# Mutating a nanobody against a Chryseobacterium immunity protein

The target was immunity protein 22 of a polymorphic toxin system from Chryseobacterium, or possibly one domain of it.

Target sequence: MIFHSKRKFKLWAYTVSHNSLLLRSYLQFPDEEGYSNETSYNIDMEFLFVEYIEVKSALDSISISIMEKEELSVDLKEKFDSFRGKIFEILSGKKKYYIIADSLIIGRNKWVREDRVFNHDLNLHHDEILVSIPH

Starting nanobody, numbered sequentially along the chain: EVQLVESGGGLVQPGRSLTLSCAASGFTFSTAEMGWYRQAPGKQRELVAAIYKKYAQYADSVKGRFTISRDNAKNSIYLQMNSLRPEDTALYYCARIEFDDEGDPKNYWGQGTQVTVSS

Computed backbone of the complex, before any changes:
């Protein structure tokens, strides 16, 4: 797996211009219950040139892997045969979910109302890049 | 027990090349994320490059100059460092990259190999 977190992630944004999808674990403010240094930042998962989306609107505790075609069951090979992107497998609880996309960036930031998918400005940058899977 | 052994460090002149190697044991190598970090004196350890299966990522400061690779048959990763600069001087660590429950990096480390770029 290339990433793991027990934080809750939500389907946050999608835009057609680059078929970009954002899954976000939103930050907590200092006055909220459960606030800590570990919850003081967003974790954003930005998928680009998305071809396939199979996720719940909210995901608890995630582990992400990139599946090679030879690692897939026969049924999944047939299901995904027509797609060209990378197969991102997301394990959440006991269920597996899939996003097929060309790239993935996972980053941390402290943006309250902004993101790089729907409402970002051209100079918006994450404070830290955790994962970067290029085209 | 995870074991990571770096080699290939040394003293080189600016503009030259060097290849680092890391031999790994004690875990399933082919599906692990592996990487190279570096630490200059008085600075924090920083990611240089990481590799997961065939997918590589790089720090901006080394893109186009450094190449990470892996050989699953030899349980090894490599760092080809081209066009070396004095600012590349650091102790270079091999790492098995993992993430804790908060999504923070939690790595296993080698002993490090020194790279010094000086005229």

Every structure and binding outcome here was computed, and none was measured.

## 1. Asp101→Trp

Asp101, in the nanobody's CDR3 loop, hydrogen-bonded to target His4 and held target Lys6 through packing, a salt bridge and a backbone hydrogen bond. With tryptophan in its place, predicted binding was greatly reduced, and the starting design remained the incumbent. The mutant could not be placed reliably, perhaps because it had lost the charge that complemented the lysine.

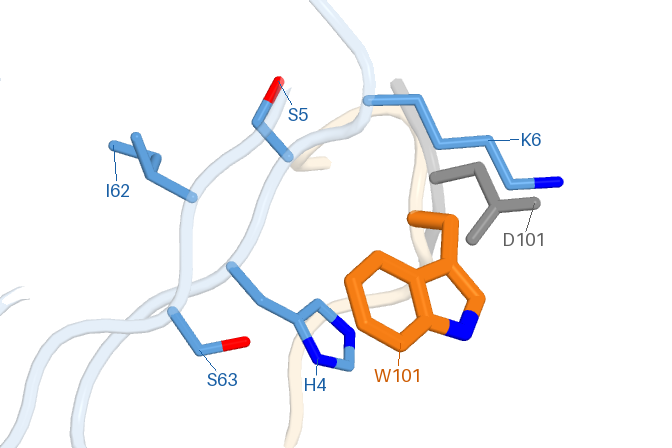
Asp101→Trp, with the old side chain in gray, the new one in orange and target residues, including His4, Ser5 and Lys6, in blue. Each close-up shows one of several predicted models, with close polar atoms joined by dashes; a bond that most other predictions lack is treated as absent in the text.

## 2. Tyr52→Met

Tyr52 in CDR2 rested against target Met1, Ile2 and Ile66. The calculation strongly disfavored methionine and gave no dependable binding geometry. A flexible chain, although hydrophobic, may cover this nonpolar patch less well than a broad, rigid ring.

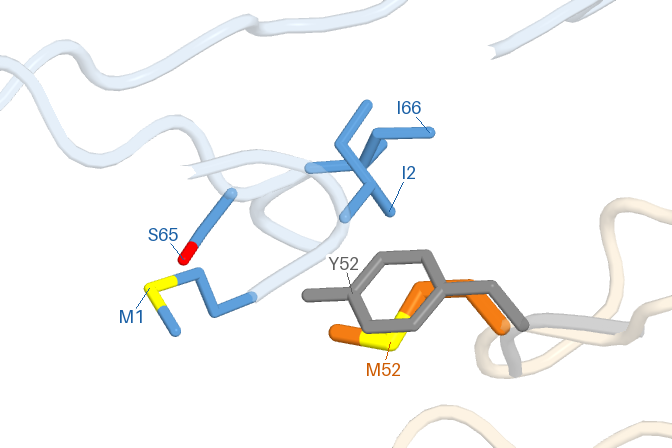
Tyr52→Met beside target Met1, Ile2 and Ile66.

## 3. Phe99→Trp + Asp101→Trp

Phe99 in CDR3 sat among target Ile2, Phe3, Leu130 and Val131, while Asp101 engaged target His4 and Lys6. The modelled interface deteriorated sharply, leaving the new contacts uncertain. Because Asp101→Trp was already damaging alone, this mutant said little about tryptophan at position 99.

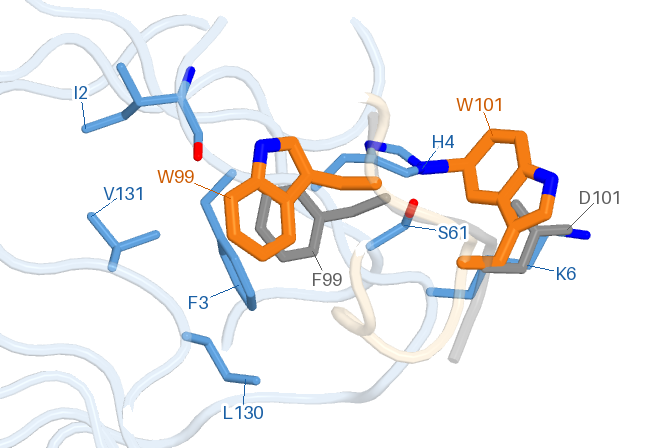
Phe99→Trp + Asp101→Trp near target Phe3, His4, Lys6 and Leu130.

## 4. Gly103→Asn + Asp104→Glu

In CDR3, Gly103 only grazed the target, whereas Asp104 hydrogen-bonded to target Tyr41 and formed a salt bridge with target Arg108. Predicted binding fell steeply, and no convincing complex emerged. The loop may have needed glycine's flexibility, aspartate's shorter reach, or both.

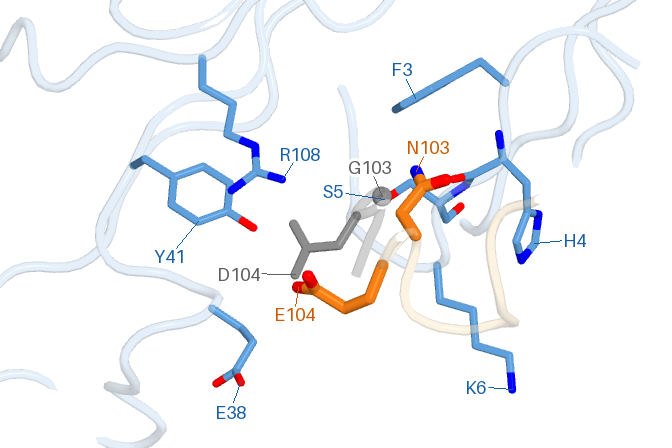
Gly103→Asn + Asp104→Glu, laid onto the incumbent's pose, near target His4, Tyr41 and Arg108.

## 5. Glu33→Tyr

Glu33 in CDR1 scarcely reached target Ile2. With tyrosine, the modelled interface improved greatly, and this mutant became the incumbent. The ring packed against that isoleucine, and the nanobody's Tyr52 gained a hydrogen bond to the backbone of target Met1. An aromatic face probably suited this nonpolar spot better than a carboxylate, which is costly to remove from water.

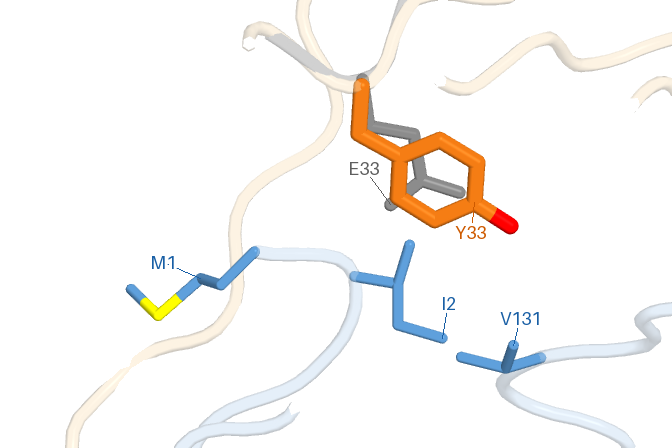
Glu33→Tyr beside target Met1, Ile2 and Val131.

## 6. Gln57→Asn + Glu98→Asp

Gln57 in CDR2 lay against target Ser132 and Pro134, while Glu98 in CDR3 had no lasting target contact. Shortening both was favored by the calculation, and the pair was carried forward.

Asn57 kept the same neighbors, and Asp98 hydrogen-bonded to target His4. Elsewhere, Tyr33 reached target Val131, and Lys54 and Tyr55 made polar contacts with target Glu68. The nanobody also lost Phe99's packing on target Ile2 and the hydrogen bonds from Tyr52 and Asp101 to target Met1 and His4, respectively. Asp98's new bond may have helped, but neither mutation was tested alone.

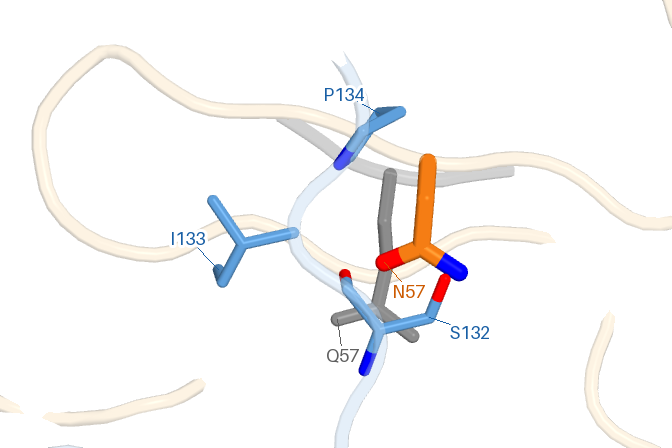
Gln57→Asn beside target Ser132, Ile133 and Pro134.

## 7. Tyr52→Lys + Tyr55→Arg

Tyr52 covered target Met1, Ile2 and Ile66. Its CDR2 neighbor Tyr55 leaned on target Ile66, Glu68, Lys86 and Ile133, hydrogen-bonding to the glutamate. Predicted binding was much reduced, and the mutant had no trustworthy placement. Positive charges were probably poor substitutes for rings on so much hydrophobic surface, even with an acid nearby.

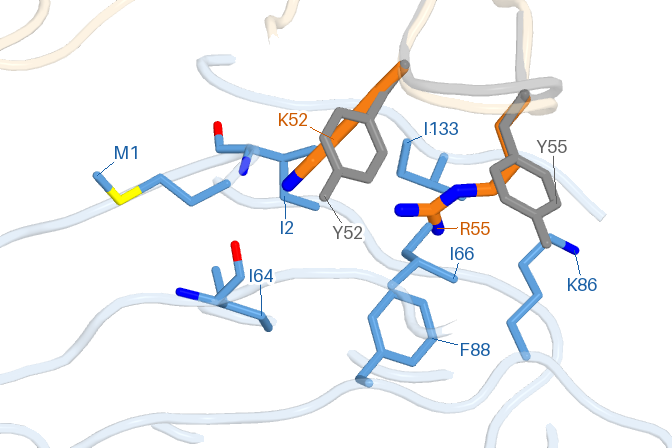
Tyr52→Lys + Tyr55→Arg, laid onto the incumbent's pose, near target Ile2, Ile66, Lys86 and Ile133.

## 8. Tyr52→Leu + Asp101→Asn

This mutant replaced the ring over target Met1, Ile2 and Ile66 and neutralized the partner of target Lys6. It was heavily disfavored by the calculation, with no reliable contacts to inspect. Either the smaller packing surface or the missing charge could have been responsible.

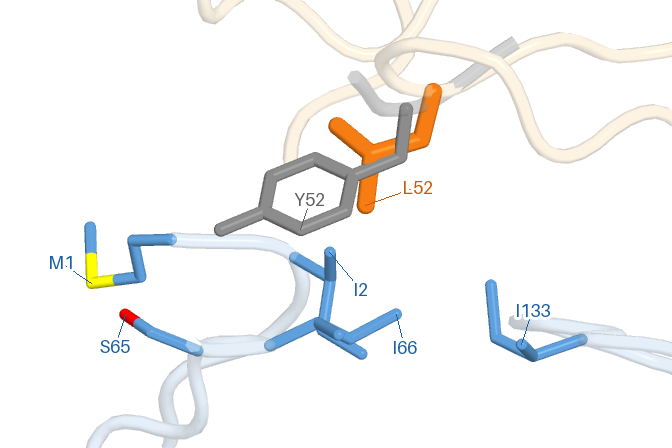
Tyr52→Leu beside target Met1, Ile2 and Ile66.

## 9. Gly103→Ala

Gly103 made only glancing contact with target Phe3, His4, Ser5 and Leu130. Adding a methyl group made the modelled interface deteriorate severely. Alanine brushed different target residues, Glu38, Tyr41 and Arg108, suggesting that the loop had shifted. Glycine may permit a close approach or backbone turn that even alanine cannot manage.

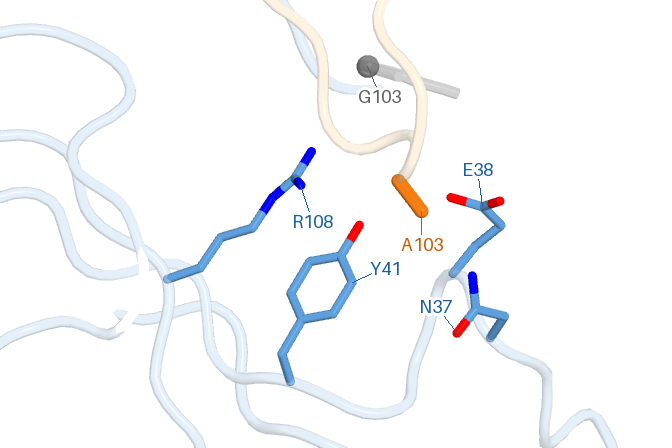
Gly103→Ala, with the incumbent laid onto the mutant's pose, near target Glu38, Tyr41 and Arg108.

## 10. Asp101→Glu + Gly103→Leu

Asp101 paired with target Lys6, and Gly103 skirted the target strand just before it. Enlarging both greatly reduced predicted binding and left the docking unresolved. Given the alanine result, leucine was a plausible cause, so the longer acid at 101 could not be judged separately.

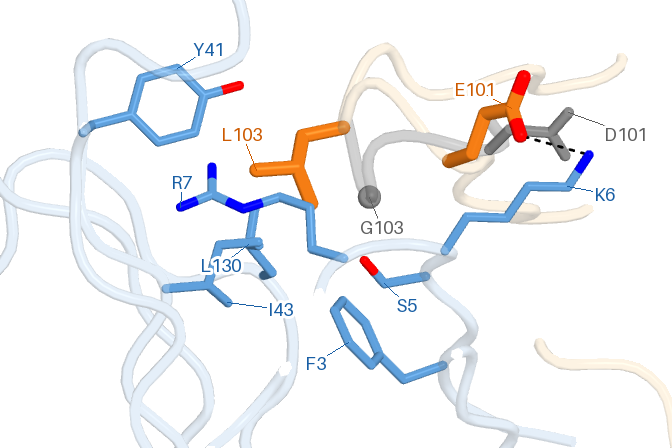
Asp101→Glu + Gly103→Leu near target Phe3, Ser5, Lys6 and Tyr41.

## 11. Tyr52→Ile + Asp101→Trp

Tyr52 spanned target Met1, Ile2 and Ile66, while Asp101 held target Lys6. The calculation strongly disfavored the pair of mutations. Isoleucine reached only target Ile2. Tryptophan packed against target His4 and Lys6 and kept the backbone hydrogen bond, while the salt bridge passed to the nanobody's Glu102.

Thr31 in CDR1 also lost its backbone bond to target Met1, and Tyr55 its packing on target Glu68 and Ile133. The new CDR3 contacts apparently could not offset these losses.

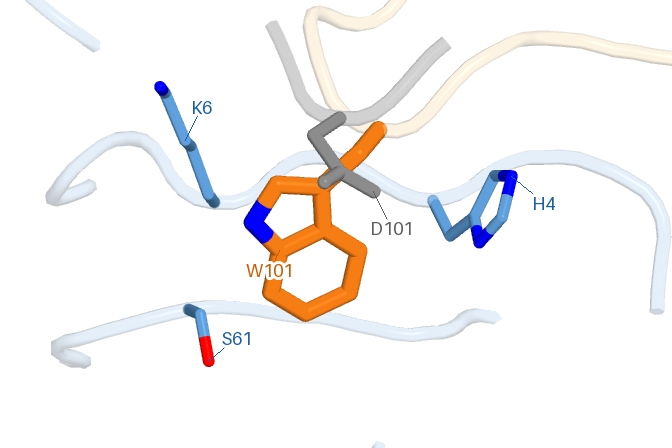
Asp101→Trp beside target His4, Lys6 and Ser61.

## 12. Glu102→Asp + Pro105→Leu

In CDR3, Glu102 touched target Glu38, and Pro105 rested on target Leu130. Predicted binding was reduced. Both replacements kept those partners, but Asp102 brought its negative charge close to the glutamate's. That repulsion, or the loss of proline's rigidity, might explain the decline.

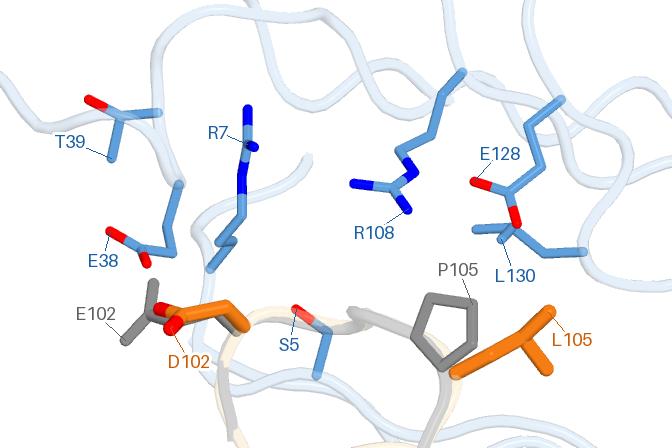
Glu102→Asp + Pro105→Leu near target Arg7, Glu38 and Leu130.

## 13. Asn57→Ser + Pro105→Leu

Asn57 contacted target Ser132 and Pro134, and Pro105 met target Leu130. The modelled interface deteriorated, although these contacts survived and the new serine hydrogen-bonded to the backbone of target Ser132. The contacts did not explain the result. Suspicion fell on Pro105→Leu, shared with the previous mutant, but it was never isolated.

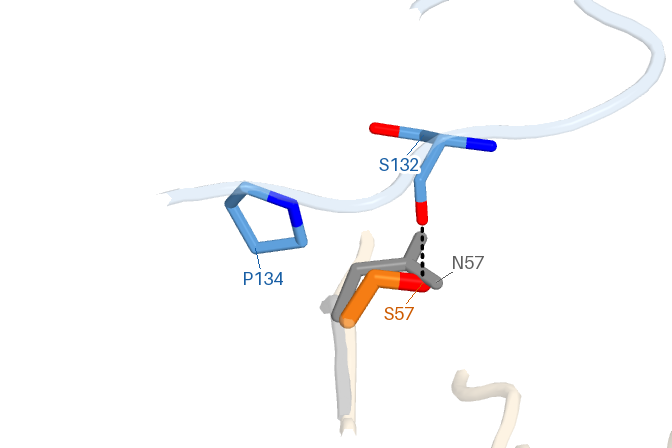
Asn57→Ser beside target Ser132 and Pro134.

## 14. Phe99→Glu

Phe99 nestled against target Phe3, Leu130 and Val131, with its backbone hydrogen-bonded to target His4. Glutamate reduced predicted binding drastically. It added a hydrogen bond to the histidine's backbone but lost target Leu130 and Val131. The extra bond was probably poor compensation for putting a charge in a hydrophobic site.

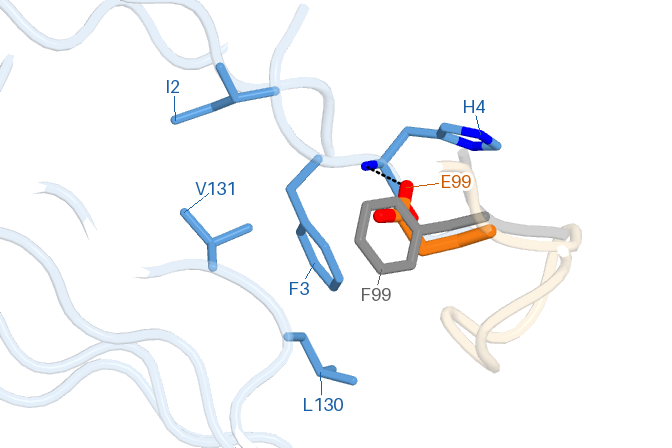
Phe99→Glu among target Phe3, His4, Leu130 and Val131.

## 15. Asp100→Ala

Asp100 in CDR3 had only marginal contact with target His4. Alanine improved predicted binding and joined the incumbent. It remained just as peripheral, but Asp101's backbone gained a hydrogen bond to target Ser5, and Glu102 settled against target Arg7 and Thr39. Asp104 lost its salt bridge to target Arg108. Removing an unpaired charge from this very acidic loop may have let its neighbors fit better.

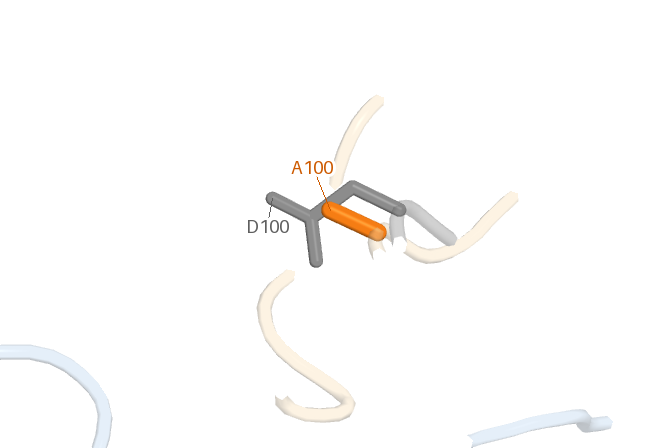
Asp100→Ala, with no target residue close enough to be drawn.

## 16. Tyr33→Phe

Tyr33 packed against target Ile2 and Val131. Without its hydroxyl, the modelled interface deteriorated sharply, and no credible bound arrangement remained. The ring alone therefore seemed insufficient, although tyrosine's contacts did not reveal why.

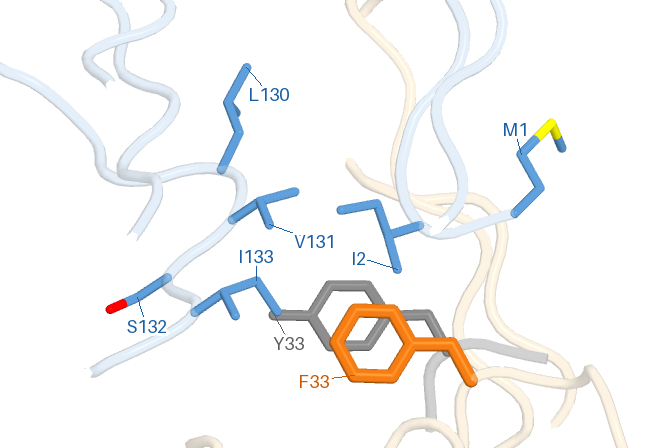
Tyr33→Phe near target Ile2, Val131 and Ser132.

## 17. Tyr55→Met

Tyr55 lay across target Ile66, Glu68, Lys86 and Ile133 and hydrogen-bonded to the glutamate. Methionine was strongly disfavored by the calculation, which could not position the mutant with confidence. The site probably rewarded both a flat ring and a hydrogen-bond donor, and methionine's side chain offered neither.

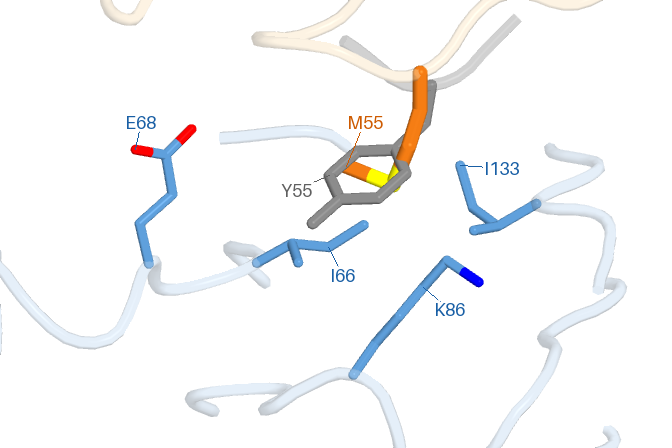
Tyr55→Met among target Ile66, Glu68, Lys86 and Ile133.

## 18. Asn57→Glu + Asp104→Gly

Asn57 sat on target Ser132 and Pro134, while Asp104 now pressed against the like-charged target Glu38. Predicted binding was greatly reduced, and the complex was too uncertain to interpret. Any relief from repulsion may have been outweighed by a looser loop or the longer, charged residue at 57.

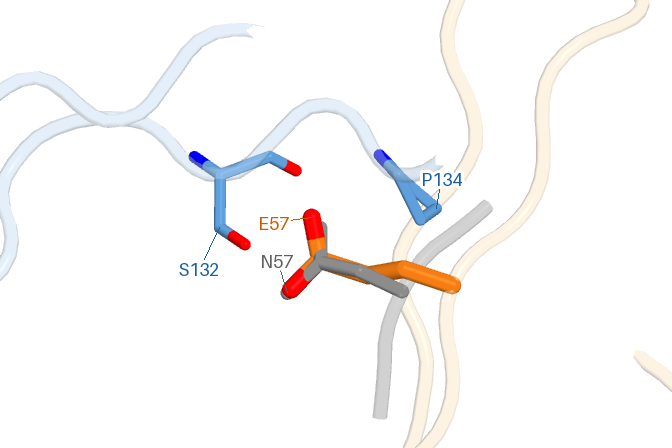
Asn57→Glu beside target Ser132 and Pro134.

## What the predictions favor

The best design was mutant 15, carrying Glu33→Tyr + Gln57→Asn + Glu98→Asp + Asp100→Ala. Its interface was confidently modelled, and its predicted binding was greatly improved over the start.

Final sequence: EVQLVESGGGLVQPGRSLTLSCAASGFTFSTAYMGWYRQAPGKQRELVAAIYKKYANYADSVKGRFTISRDNAKNSIYLQMNSLRPEDTALYYCARIDFADEGDPKNYWGQGTQVTVSS

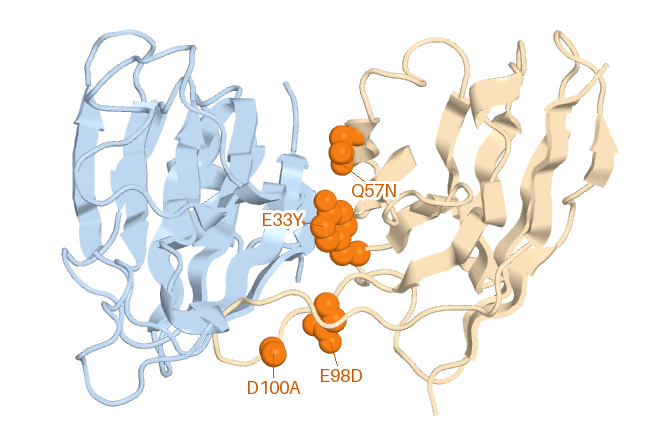
The final complex, with the target in pale blue, the nanobody in pale orange and side chains that differ from the start as orange spheres.

The predictions favor aromatic side chains over the target's hydrophobic strands: Tyr33 on target Ile2 and Val131, Tyr52 and Tyr55 around target Ile66, and Phe99 on target Phe3, Leu130 and Val131. At position 33, they prefer tyrosine even to phenylalanine.

Around this core, they favor matched polar partners, notably Asp101 against target Lys6. The best model also paired Lys53 and Lys54 with target Glu71 and Glu68, though neither lysine was varied. Asn57 and Asp98 were favored together. CDR3 fared best with alanine at 100, glycine at 103 and, less certainly, proline at 105.

The calculations argue against replacing the rings with aliphatic or charged side chains, putting tryptophan at 101, or giving position 103 a side chain. They also caution against judging a residue by its contacts alone: positions 100 and 103 both hardly touched the target, yet alanine moved predicted binding in opposite directions at the two sites.